Target, a bacterial BrnT family toxin: MHDENFEWDDGKAAENEAKHGVTFDMAREVFQDSFAIDIDDRSSAYGEDRFLIIGTVDGRLLTVAYTMRGETIRIISARSAAPYERRMYHEENKA

Starting antibody Fv: VH: QITLKESGPTLVKPTQTLTLTCTFSGFSLSEAGVTVSWIRQPPGKALEWLALISHLGRPRNNPSLKSRLTVTKDTSKNQVVLTMTNMDPVDTATYYCARKKSGGGFDYWGQGTLVTVSS VL: DIQMTQSPSSLSTSVGDRVTITCRASQGIDNYLAWYQQKPGKAPKLLIYEATTLQSGVASRFSGSGSGTDFTFTISSLQPEDVATYFCQQYYGFILTFGQGTKLEIK

Computed backbone of the complex, before any changes:
């Protein structure tokens, strides 16, 4: 899938949904969370910079791995946030 | 060649708001994956990370100073701006902007600007 | 906050000596650790990232080791131009923190 804002491999998206119960359509909605937290992830498997964004979609807290292709976001994987990522999201967003 | 330069006032009175601008040359802030931090160093003391603005334009502030800090990015001017409210003499420091290196720390720093807070 | 504690705070030694500086993190930070050199009136210079990886253009006498909580920075043979303050910095946590620094001087 490719548009001006997002791209991904459809096969990878299907694998991710089977494994984690998260579609890449859900994953891209995380970028609309105004409280989302983005961080560098140095565990890149492809020699590219990889990033994580932690945010909510439909009451679920998700962690999305992605890379940048120019201004286009390439989604790599998406899953439910781990306990430490959940704590990070709530700690940063305390009033 | 990539350079960063801090600009703004060097003398500020207590309670005033400090505005510092980091201007980039040899590199565009509209390019993918750029994260910029503000870091300060009081004379003779350790470096303290203040805030960043992420490659997606999201700010992140040091919680100890969170309510005092605003960081913004203006890609059309190739600038990142730090605003720090309610300045106090303890905020006297050299202020740096720095670009985060892929895979690690900060590989490009501005020269720094000393901001003195006194009556 | 992840606190970074450096040792020693200052060190005076001779040209040609081996220099060792340690940095301890208050919790595990994997290898997300950088070392910087800072000379008076100058911005920090990145020497090492990912605990052990030498930054491009940095002399091979500089090295780093460790993972988790305990990290070591080494200058194998001190040169006159290495007089500076050295800092560690973690980038594992949400908040980035620096060690307090080690001032290195030549006798």
């Amino acid at each position: 899938m490719h548009d001006e804002n997002f791209e991904w491999d459809d096969g990878k998206a299907a694998e991710n949904e089977a494994k984690h119960g998260v579609t890449f359509d859900m994953a891209r909605e995380v970028f609309q969370d105004s409280f989302a937290i983005d961080i560098d992830d140095r565990s890149s498997a492809y020699g590219e910079d990889r990033f994580l964004i932690i945010g909510t979609v439909d009451g679920r807290l998700l962690t999305v791995a992605y890379t940048m292709r120019g201004e286009t976001i390439r989604i790599i994987s998406a899953r439910s946030a781990a306990p430490y990522e959940r704590r990070m999201y709530h700690e940063e967003n305390k009033a | 060649q990539i350079t960063l330069k801090e600009s703004g006032p060097t003398l500020v009175k207590p309670t005033q708001t400090l505005t510092l601008t980091c201007t980039f040359s040899g590199f565009s802030l509209s390019e993918a994956g750029v994260t910029v931090s503000w870091i300060r160093q009081p004379p003779g003391k350790a470096l303290e990370w203040l805030a960043l603005i992420s490659h997606l334009g999201r700010p992140r502030n040091n919680p100890s100073l969170k309510s005092r800090l605003t960081v913004t990015k203006d890609t059309s001017k190739n600038q990142v701006v730090l605003t720090m409210t309610n300045m106090d003499p303890v905020d006297t420091a050299t202020y740096y902007c720095a670009r985060k290196k892929s895979g690690g720390g900060f590989d490009y720093w501005g020269q720094g600007t000393l901001v003195t807070v006194s009556s | 906050d992840i606190q970074m504690t450096q040792s020693p705070s200052s060190l005076s030694t001779s040209v040609g000596d081996r220099v060792t500086i340690t940095c301890r993190a208050s919790q595990g930070i994997d290898n997300y650790l950088a070392w910087y050199q800072q000379k008076p009136g100058k911005a920090p210079k990145l020497l090492i990232y990912e605990a052990t990886t030498l930054q491009s253009g940095v002399a091979s006498r500089f090295s780093g080791s460790g993972s988790g909580t305990d990290f070591t920075f080494t200058i194998s043979s001190l040169q006159p131009e290495d007089v500076a303050t050295y800092f560690c910095q973690q980038y594992y946590g949400f908040i980035l923190t620096f060690g307090q620094g080690t001032k290195l001087e030549i006798k």

The site centres on the target's strands, where the acidic D38 and the neighbouring loop residue D40 lie beside a largely hydrophobic patch that includes F31, F51, Y66 and M68. The heavy chain (HC) covers this region. The light chain (LC) meets target R42 and a second patch formed by I37, M88 and E92.

Antibody residues always carry HC or LC, and residues without a prefix belong to the target. Numbering runs sequentially along each chain. All structures and binding effects described here are predicted by computation, and none is an experimental measurement.

## Trial 1: HC R58H

HC R58, in CDR-H2, forms a salt bridge with D38, rests against A36 and hydrogen-bonds to the F31 backbone. Histidine is predicted to be tolerated, with about the same binding, and the starting design remains the incumbent, the best design so far. The shorter side chain reaches only D38, which it touches and hydrogen-bonds. That bond, with a new contact between HC A32 and F51, may offset the losses.

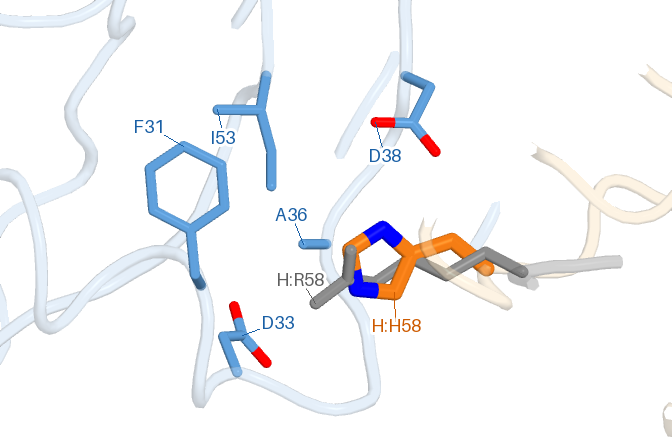
HC R58H is shown near target F31, A36 and D38, with the old side chain gray, the new one orange and target residues blue. The close-ups each come from a single predicted structure, whose polar contacts are dashed; the text counts only contacts that most of the models share.

## Trial 2: HC H55R/LC Y32Q

HC H55 lies against F51 and Y66 and hydrogen-bonds to the latter, while LC Y32 leans on R42. With arginine and glutamine in their places, computed binding goes down sharply. No reliable pose emerges. The loss of two rings that pack against the target is a plausible cause, but their effects cannot be separated.

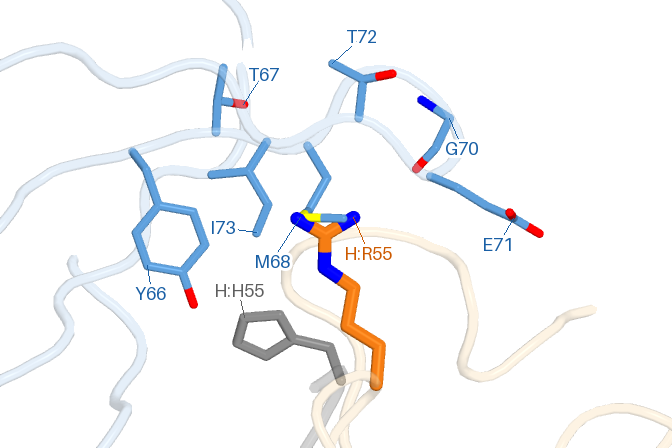
HC H55R is laid onto the earlier design's pose beside target Y66, M68 and I73.

## Trial 3: LC F94L

In CDR-L3, LC F94 covers I37, M88 and E92. Leucine is predicted to strengthen binding, and this variant becomes the incumbent. LC L94 touches the same residues, while HC L56 gains M68 and HC K100 stops packing against D40. The contacts alone do not explain the gain, though a smaller, branched hydrophobic group may fit the patch better than a flat ring.

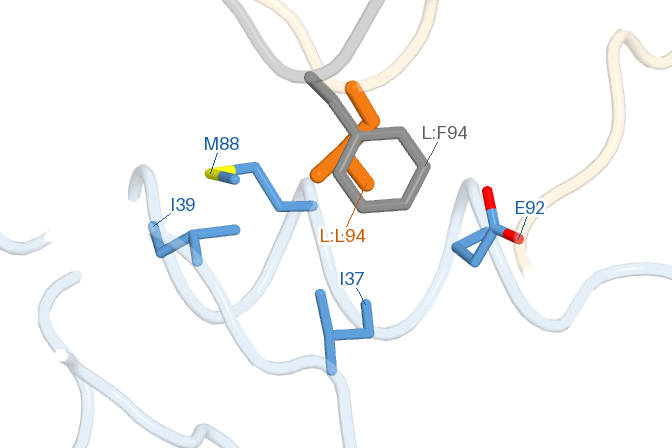
LC F94L is shown with target I37, I39, M88 and E92.

## Trial 4: HC T35S/HC S54N

HC T35, in CDR-H1, has no steady target contact, and HC S54, in CDR-H2, hydrogen-bonds to D38. The modelled interface improves greatly, and both mutations join LC F94L in the incumbent.

HC S35 still makes no steady contact, but HC N54 now bonds to D40. Packing spreads as HC S30 reaches E71, HC A32 reaches F51 and HC L56 trades D38 for I73. HC R58 loses its bond to the F31 backbone, and HC K100 gives up its salt bridge with D40, pairing with D41 in the new incumbent. The longer amide may encourage this arrangement by claiming D40, although an indirect contribution from HC T35S cannot be excluded.

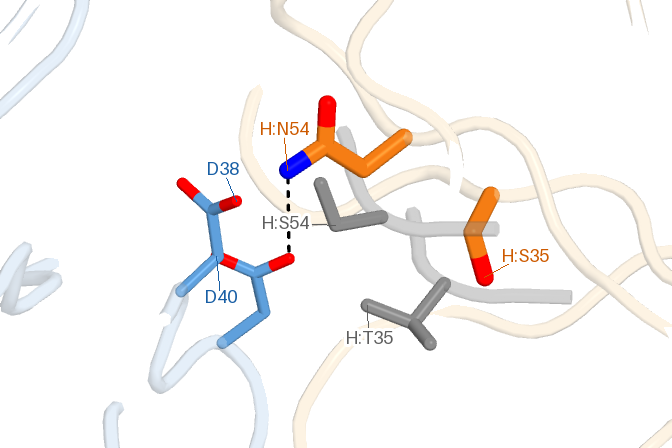
HC T35S/HC S54N is shown with target D38 and D40.

## Trial 5: HC A32V/LC E50D

The methyl group of HC A32 sits against D49, F51 and M68, and LC E50, in CDR-L2, hydrogen-bonds to S44. This pair of mutations is predicted to be severely damaging, and the complex cannot be modelled with confidence. Valine may crowd a close contact, or the shorter aspartate may fall short of S44.

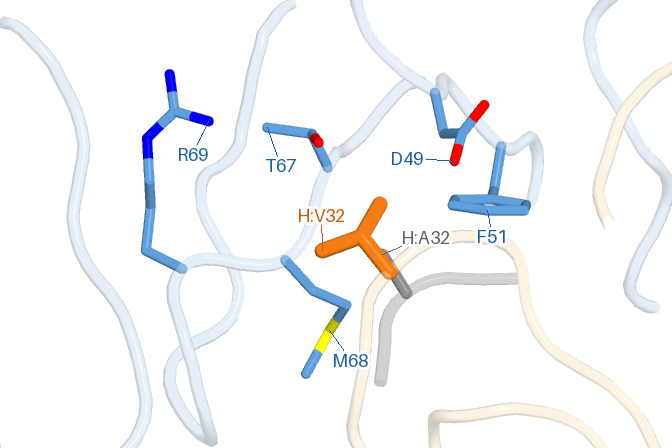
HC A32V is shown beside target D49, F51 and M68.

## Trial 6: HC N54Y/LC Y91F

HC N54 donates a hydrogen bond to D40, and LC Y91, in CDR-L3, rests on D41. Together the mutations are predicted to destabilize the complex greatly. With no dependable pose, the cause is uncertain. Replacing a compact amide with a bulky ring seems a greater disturbance than removing a hydroxyl, but neither mutation is tested alone.

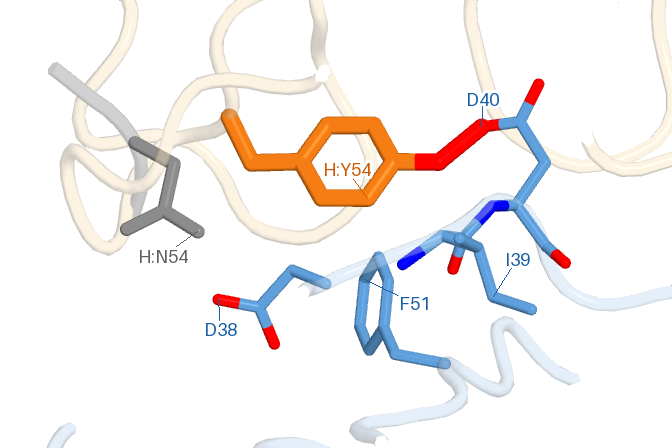
HC N54Y is shown among target D38, D40 and F51.

## Trial 7: LC Y32F

This mutation removes the hydroxyl from the CDR-L1 tyrosine that lies against R42. Computed binding goes down. Phenylalanine still meets R42, so no lost contact accounts for the result. The hydroxyl may simply suit this charged surface better than a bare ring does.

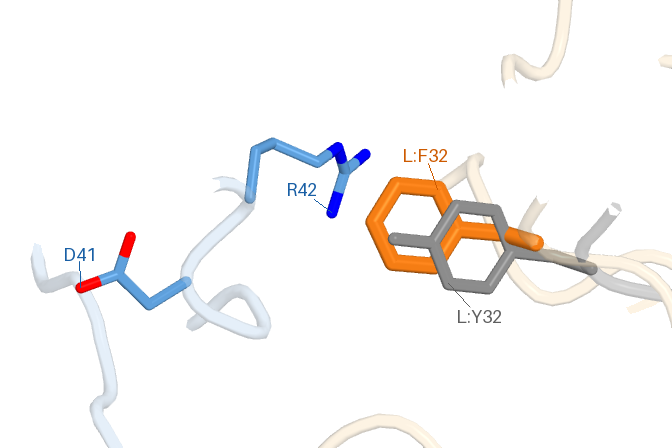
LC Y32F is shown next to target D41 and R42.

## Trial 8: HC S102K/LC L94I

In the incumbent, HC S102 of CDR-H3 hydrogen-bonds to S43 and the D40 backbone, and LC L94 covers I37, M88 and E92. The double mutation is predicted to weaken binding substantially.

Isoleucine keeps leucine's partners. Lysine stretches across D40 and F51 to bond with the backbones of D41 and R50. Meanwhile, HC N54 loses D40, and D41 loses both its salt bridge with HC K100 and its hydrogen bond to the HC G103 backbone. The long lysine probably disrupts this polar network, though isoleucine may add a cost of its own.

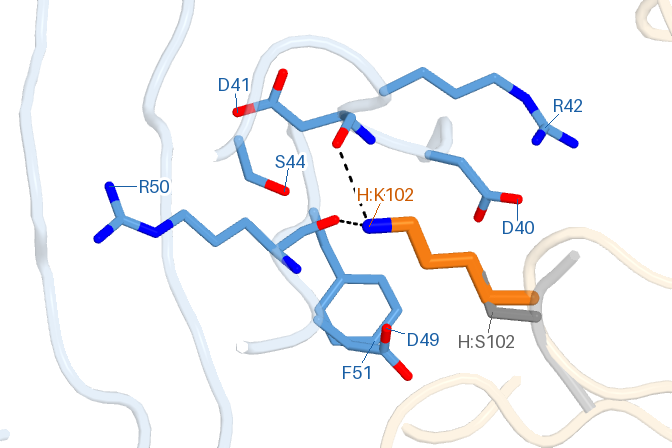
HC S102K is shown with target D40, D41, R50 and F51.

## Trial 9: HC K100R

HC K100, in CDR-H3, forms a salt bridge with D41. When arginine replaces it, the modelled interface deteriorates. HC R100 pairs with D40 instead, and the hydrogen bonds from HC N54 and HC S102 to D40 and from HC G103 to D41 disappear. Positive charge alone appears insufficient, since the larger group engages an aspartate that already has a partner.

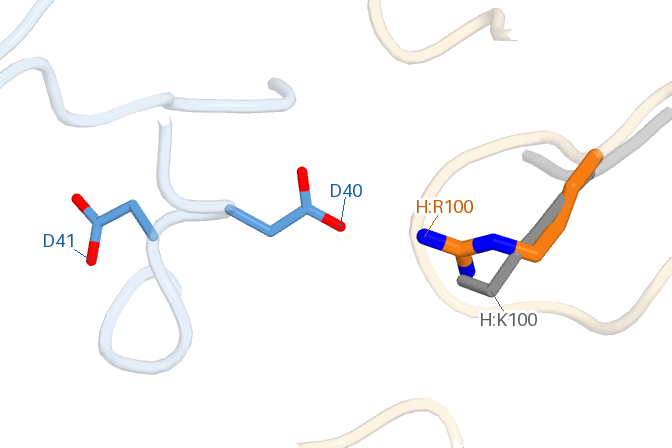
HC K100R is shown beside target D40 and D41.

## Trial 10: HC R58K/LC L94R

HC R58 now forms a salt bridge with D38, touches I53 and bonds to the backbones of D33 and A36. LC L94 lies on I37, M88 and E92. Computed binding drops steeply with the two mutations.

HC K58 retains D38 and A36 but loses D33 and I53. LC R94 gains a salt bridge with E92 and a bond to the D38 backbone, yet leaves M88. Elsewhere, HC A32 loses F51 and HC G103 loses D41. The new polar contacts apparently fail to repay these losses, and either mutation could be responsible.

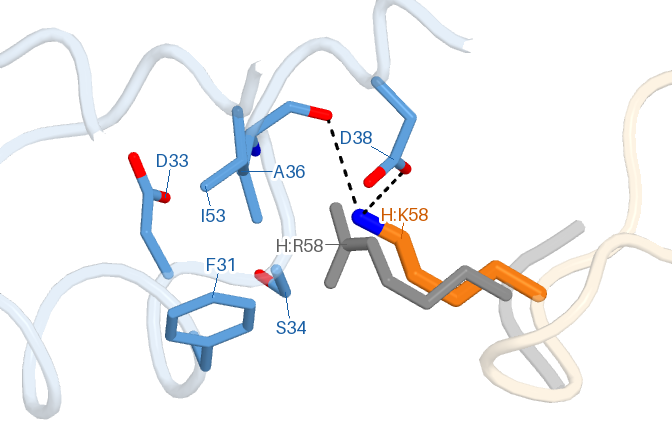
HC R58K is shown with target D33, A36, D38 and I53.

## Trial 11: HC A32I/HC G33Y

These mutations enlarge adjacent CDR-H1 residues: HC A32, which contacts D49, F51 and M68, and HC G33, which only grazes F51. The combination is predicted to be damaging. HC I32 has no steady contact, while HC Y33 takes over alanine's partners and bonds to the M68 backbone. The added bulk seems mostly to relocate existing packing, perhaps at some cost to the loop's shape.

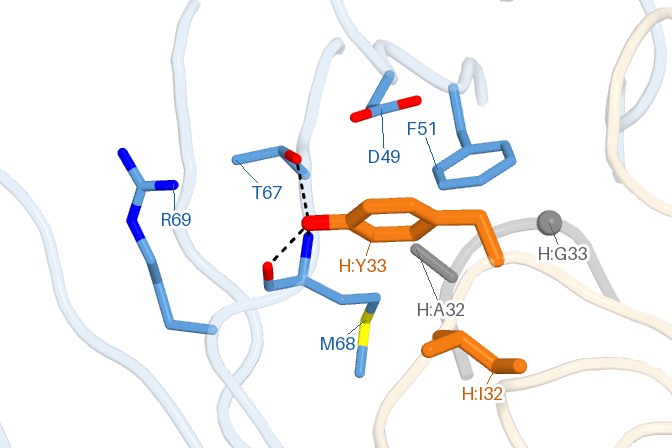
HC A32I/HC G33Y is shown near target D49, F51 and M68.

## Trial 12: LC Y91R

The ring of LC Y91 lies against D41. Placing arginine beside this acidic residue is predicted to weaken binding. LC R91 bonds to the D41 backbone and forms a salt bridge with D40, as HC K100 now also does. However, HC N54 and HC S102 lose their bonds to D40, and HC A32 leaves F51. As in trial 9, new charge pairs seem to displace a more favorable set of hydrogen bonds.

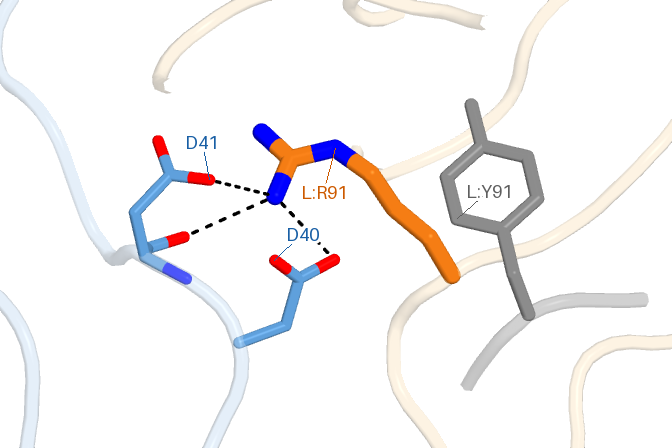
LC Y91R is shown with target D40 and D41.

## Trial 13: HC K100M

Methionine keeps much of the length of HC K100 but lacks the charge that pairs with D41. The mutation is predicted to destabilize the complex severely. HC M100 finds no steady partner, HC N54 switches from D40 to D38, and the bonds from HC S102 to D40 and HC G103 to D41 vanish. Together with the milder arginine result, this suggests that both the charge and its placement matter.

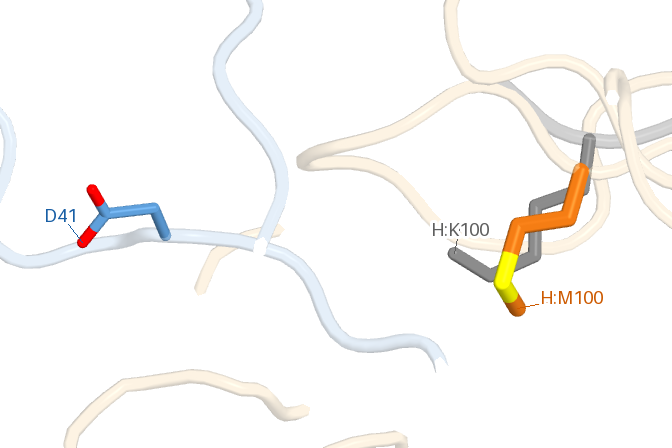
HC K100M is shown beside target D41.

## Trial 14: HC N54T

A shorter, branched alcohol replaces the amide that bonds to D40. The modelled interface deteriorates greatly. Threonine touches and bonds to D38, and the pose shifts. Several starting contacts return, with HC L56 on D38, HC R58 on the F31 backbone and HC K100 moving from D41 to D40. Serine and threonine thus both select D38. Because HC S35 is still present, the result supports a specific role for asparagine in the arrangement reached in trial 4.

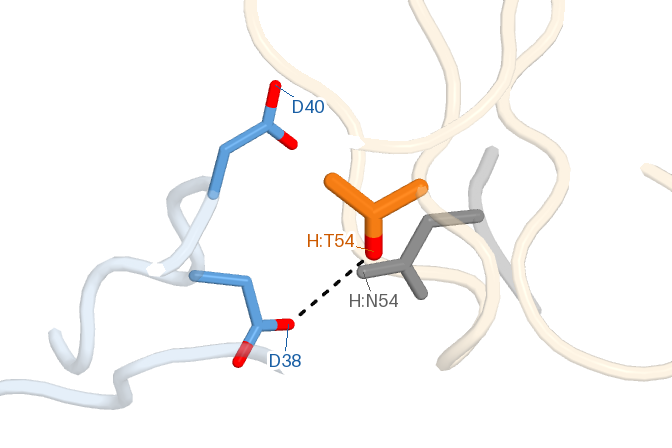
HC N54T is shown with target D38 and D40.

## Trial 15: HC S102R

HC S102 uses its small polar side chain next to S43 and the D40 backbone, hydrogen-bonding to both. Arginine here is predicted to be highly damaging. It spreads over D40, D41, R42 and F51 and bonds to the E48 and R50 backbones, but HC G103 and LC Y91 both lose D41. This echoes trial 8 without a second mutation, suggesting that a long cationic side chain here pushes neighbouring residues off the acidic loop.

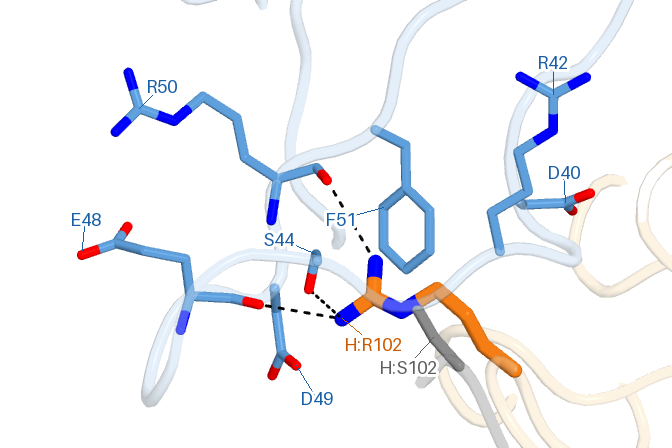
HC S102R is shown among target D40, R42, E48, R50 and F51.

## Trial 16: HC L56M

HC L56, in CDR-H2, nestles among F31, Y66, M68 and I73. With methionine, computed binding goes down by a large margin. The side chain loses F31 but keeps the others. HC N54 also loses D40, HC R58 loses the A36 backbone, and HC K100 moves from D41 to D40. Leucine's branched shape may seat the loop in a way that also aligns these polar contacts.

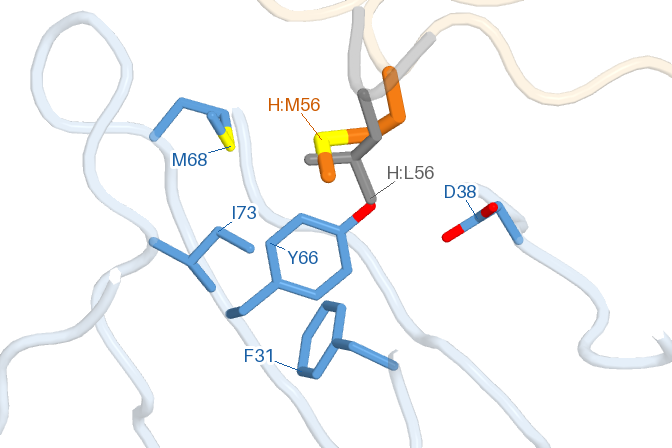
HC L56M is shown with target F31, Y66, M68 and I73.

## The resulting design

The best design is the incumbent from trial 4, HC T35S/HC S54N/LC F94L. Its predicted binding is far better than that of the starting antibody, and its interface is modelled with confidence.

Final sequence: VH: QITLKESGPTLVKPTQTLTLTCTFSGFSLSEAGVSVSWIRQPPGKALEWLALINHLGRPRNNPSLKSRLTVTKDTSKNQVVLTMTNMDPVDTATYYCARKKSGGGFDYWGQGTLVTVSS VL: DIQMTQSPSSLSTSVGDRVTITCRASQGIDNYLAWYQQKPGKAPKLLIYEATTLQSGVASRFSGSGSGTDFTFTISSLQPEDVATYFCQQYYGLILTFGQGTKLEIK

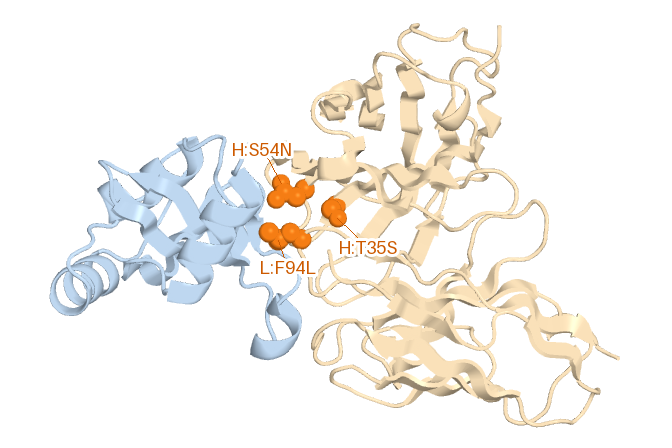
The whole final complex is shown with the target pale blue, the binder pale orange and the side chains of HC T35S/HC S54N/LC F94L as orange spheres.

## What this target wants

The predictions favor a precise set of partners for the target's acidic stretch. HC R58 serves D38, asparagine at HC 54 bonds to D40, and lysine at HC 100 pairs with D41. The small HC S102 and HC G103 complete the network, with LC Y91 resting against D41. HC 58 shows some latitude, since histidine is predicted to be tolerated in the starting design. Serine at HC 35 accompanies the largest gain, but its own contribution is unknown.

On the hydrophobic patches, the models favor leucine at HC 56 against F31, Y66, M68 and I73, and leucine at LC 94 against I37 and M88. Tyrosine is preferred to phenylalanine at LC 32, beside R42. The small HC A32 and the ring of HC H55 also appear worth keeping, although that evidence comes only from double mutations.

The predictions disfavor long cationic side chains at HC 102, arginine at HC 100 or LC 91, loss of the charge at HC 100, threonine at HC 54 and methionine at HC 56. Even a conservative mutation or a new salt bridge tends to lower computed binding when it takes D40 or D41 away from its established partners.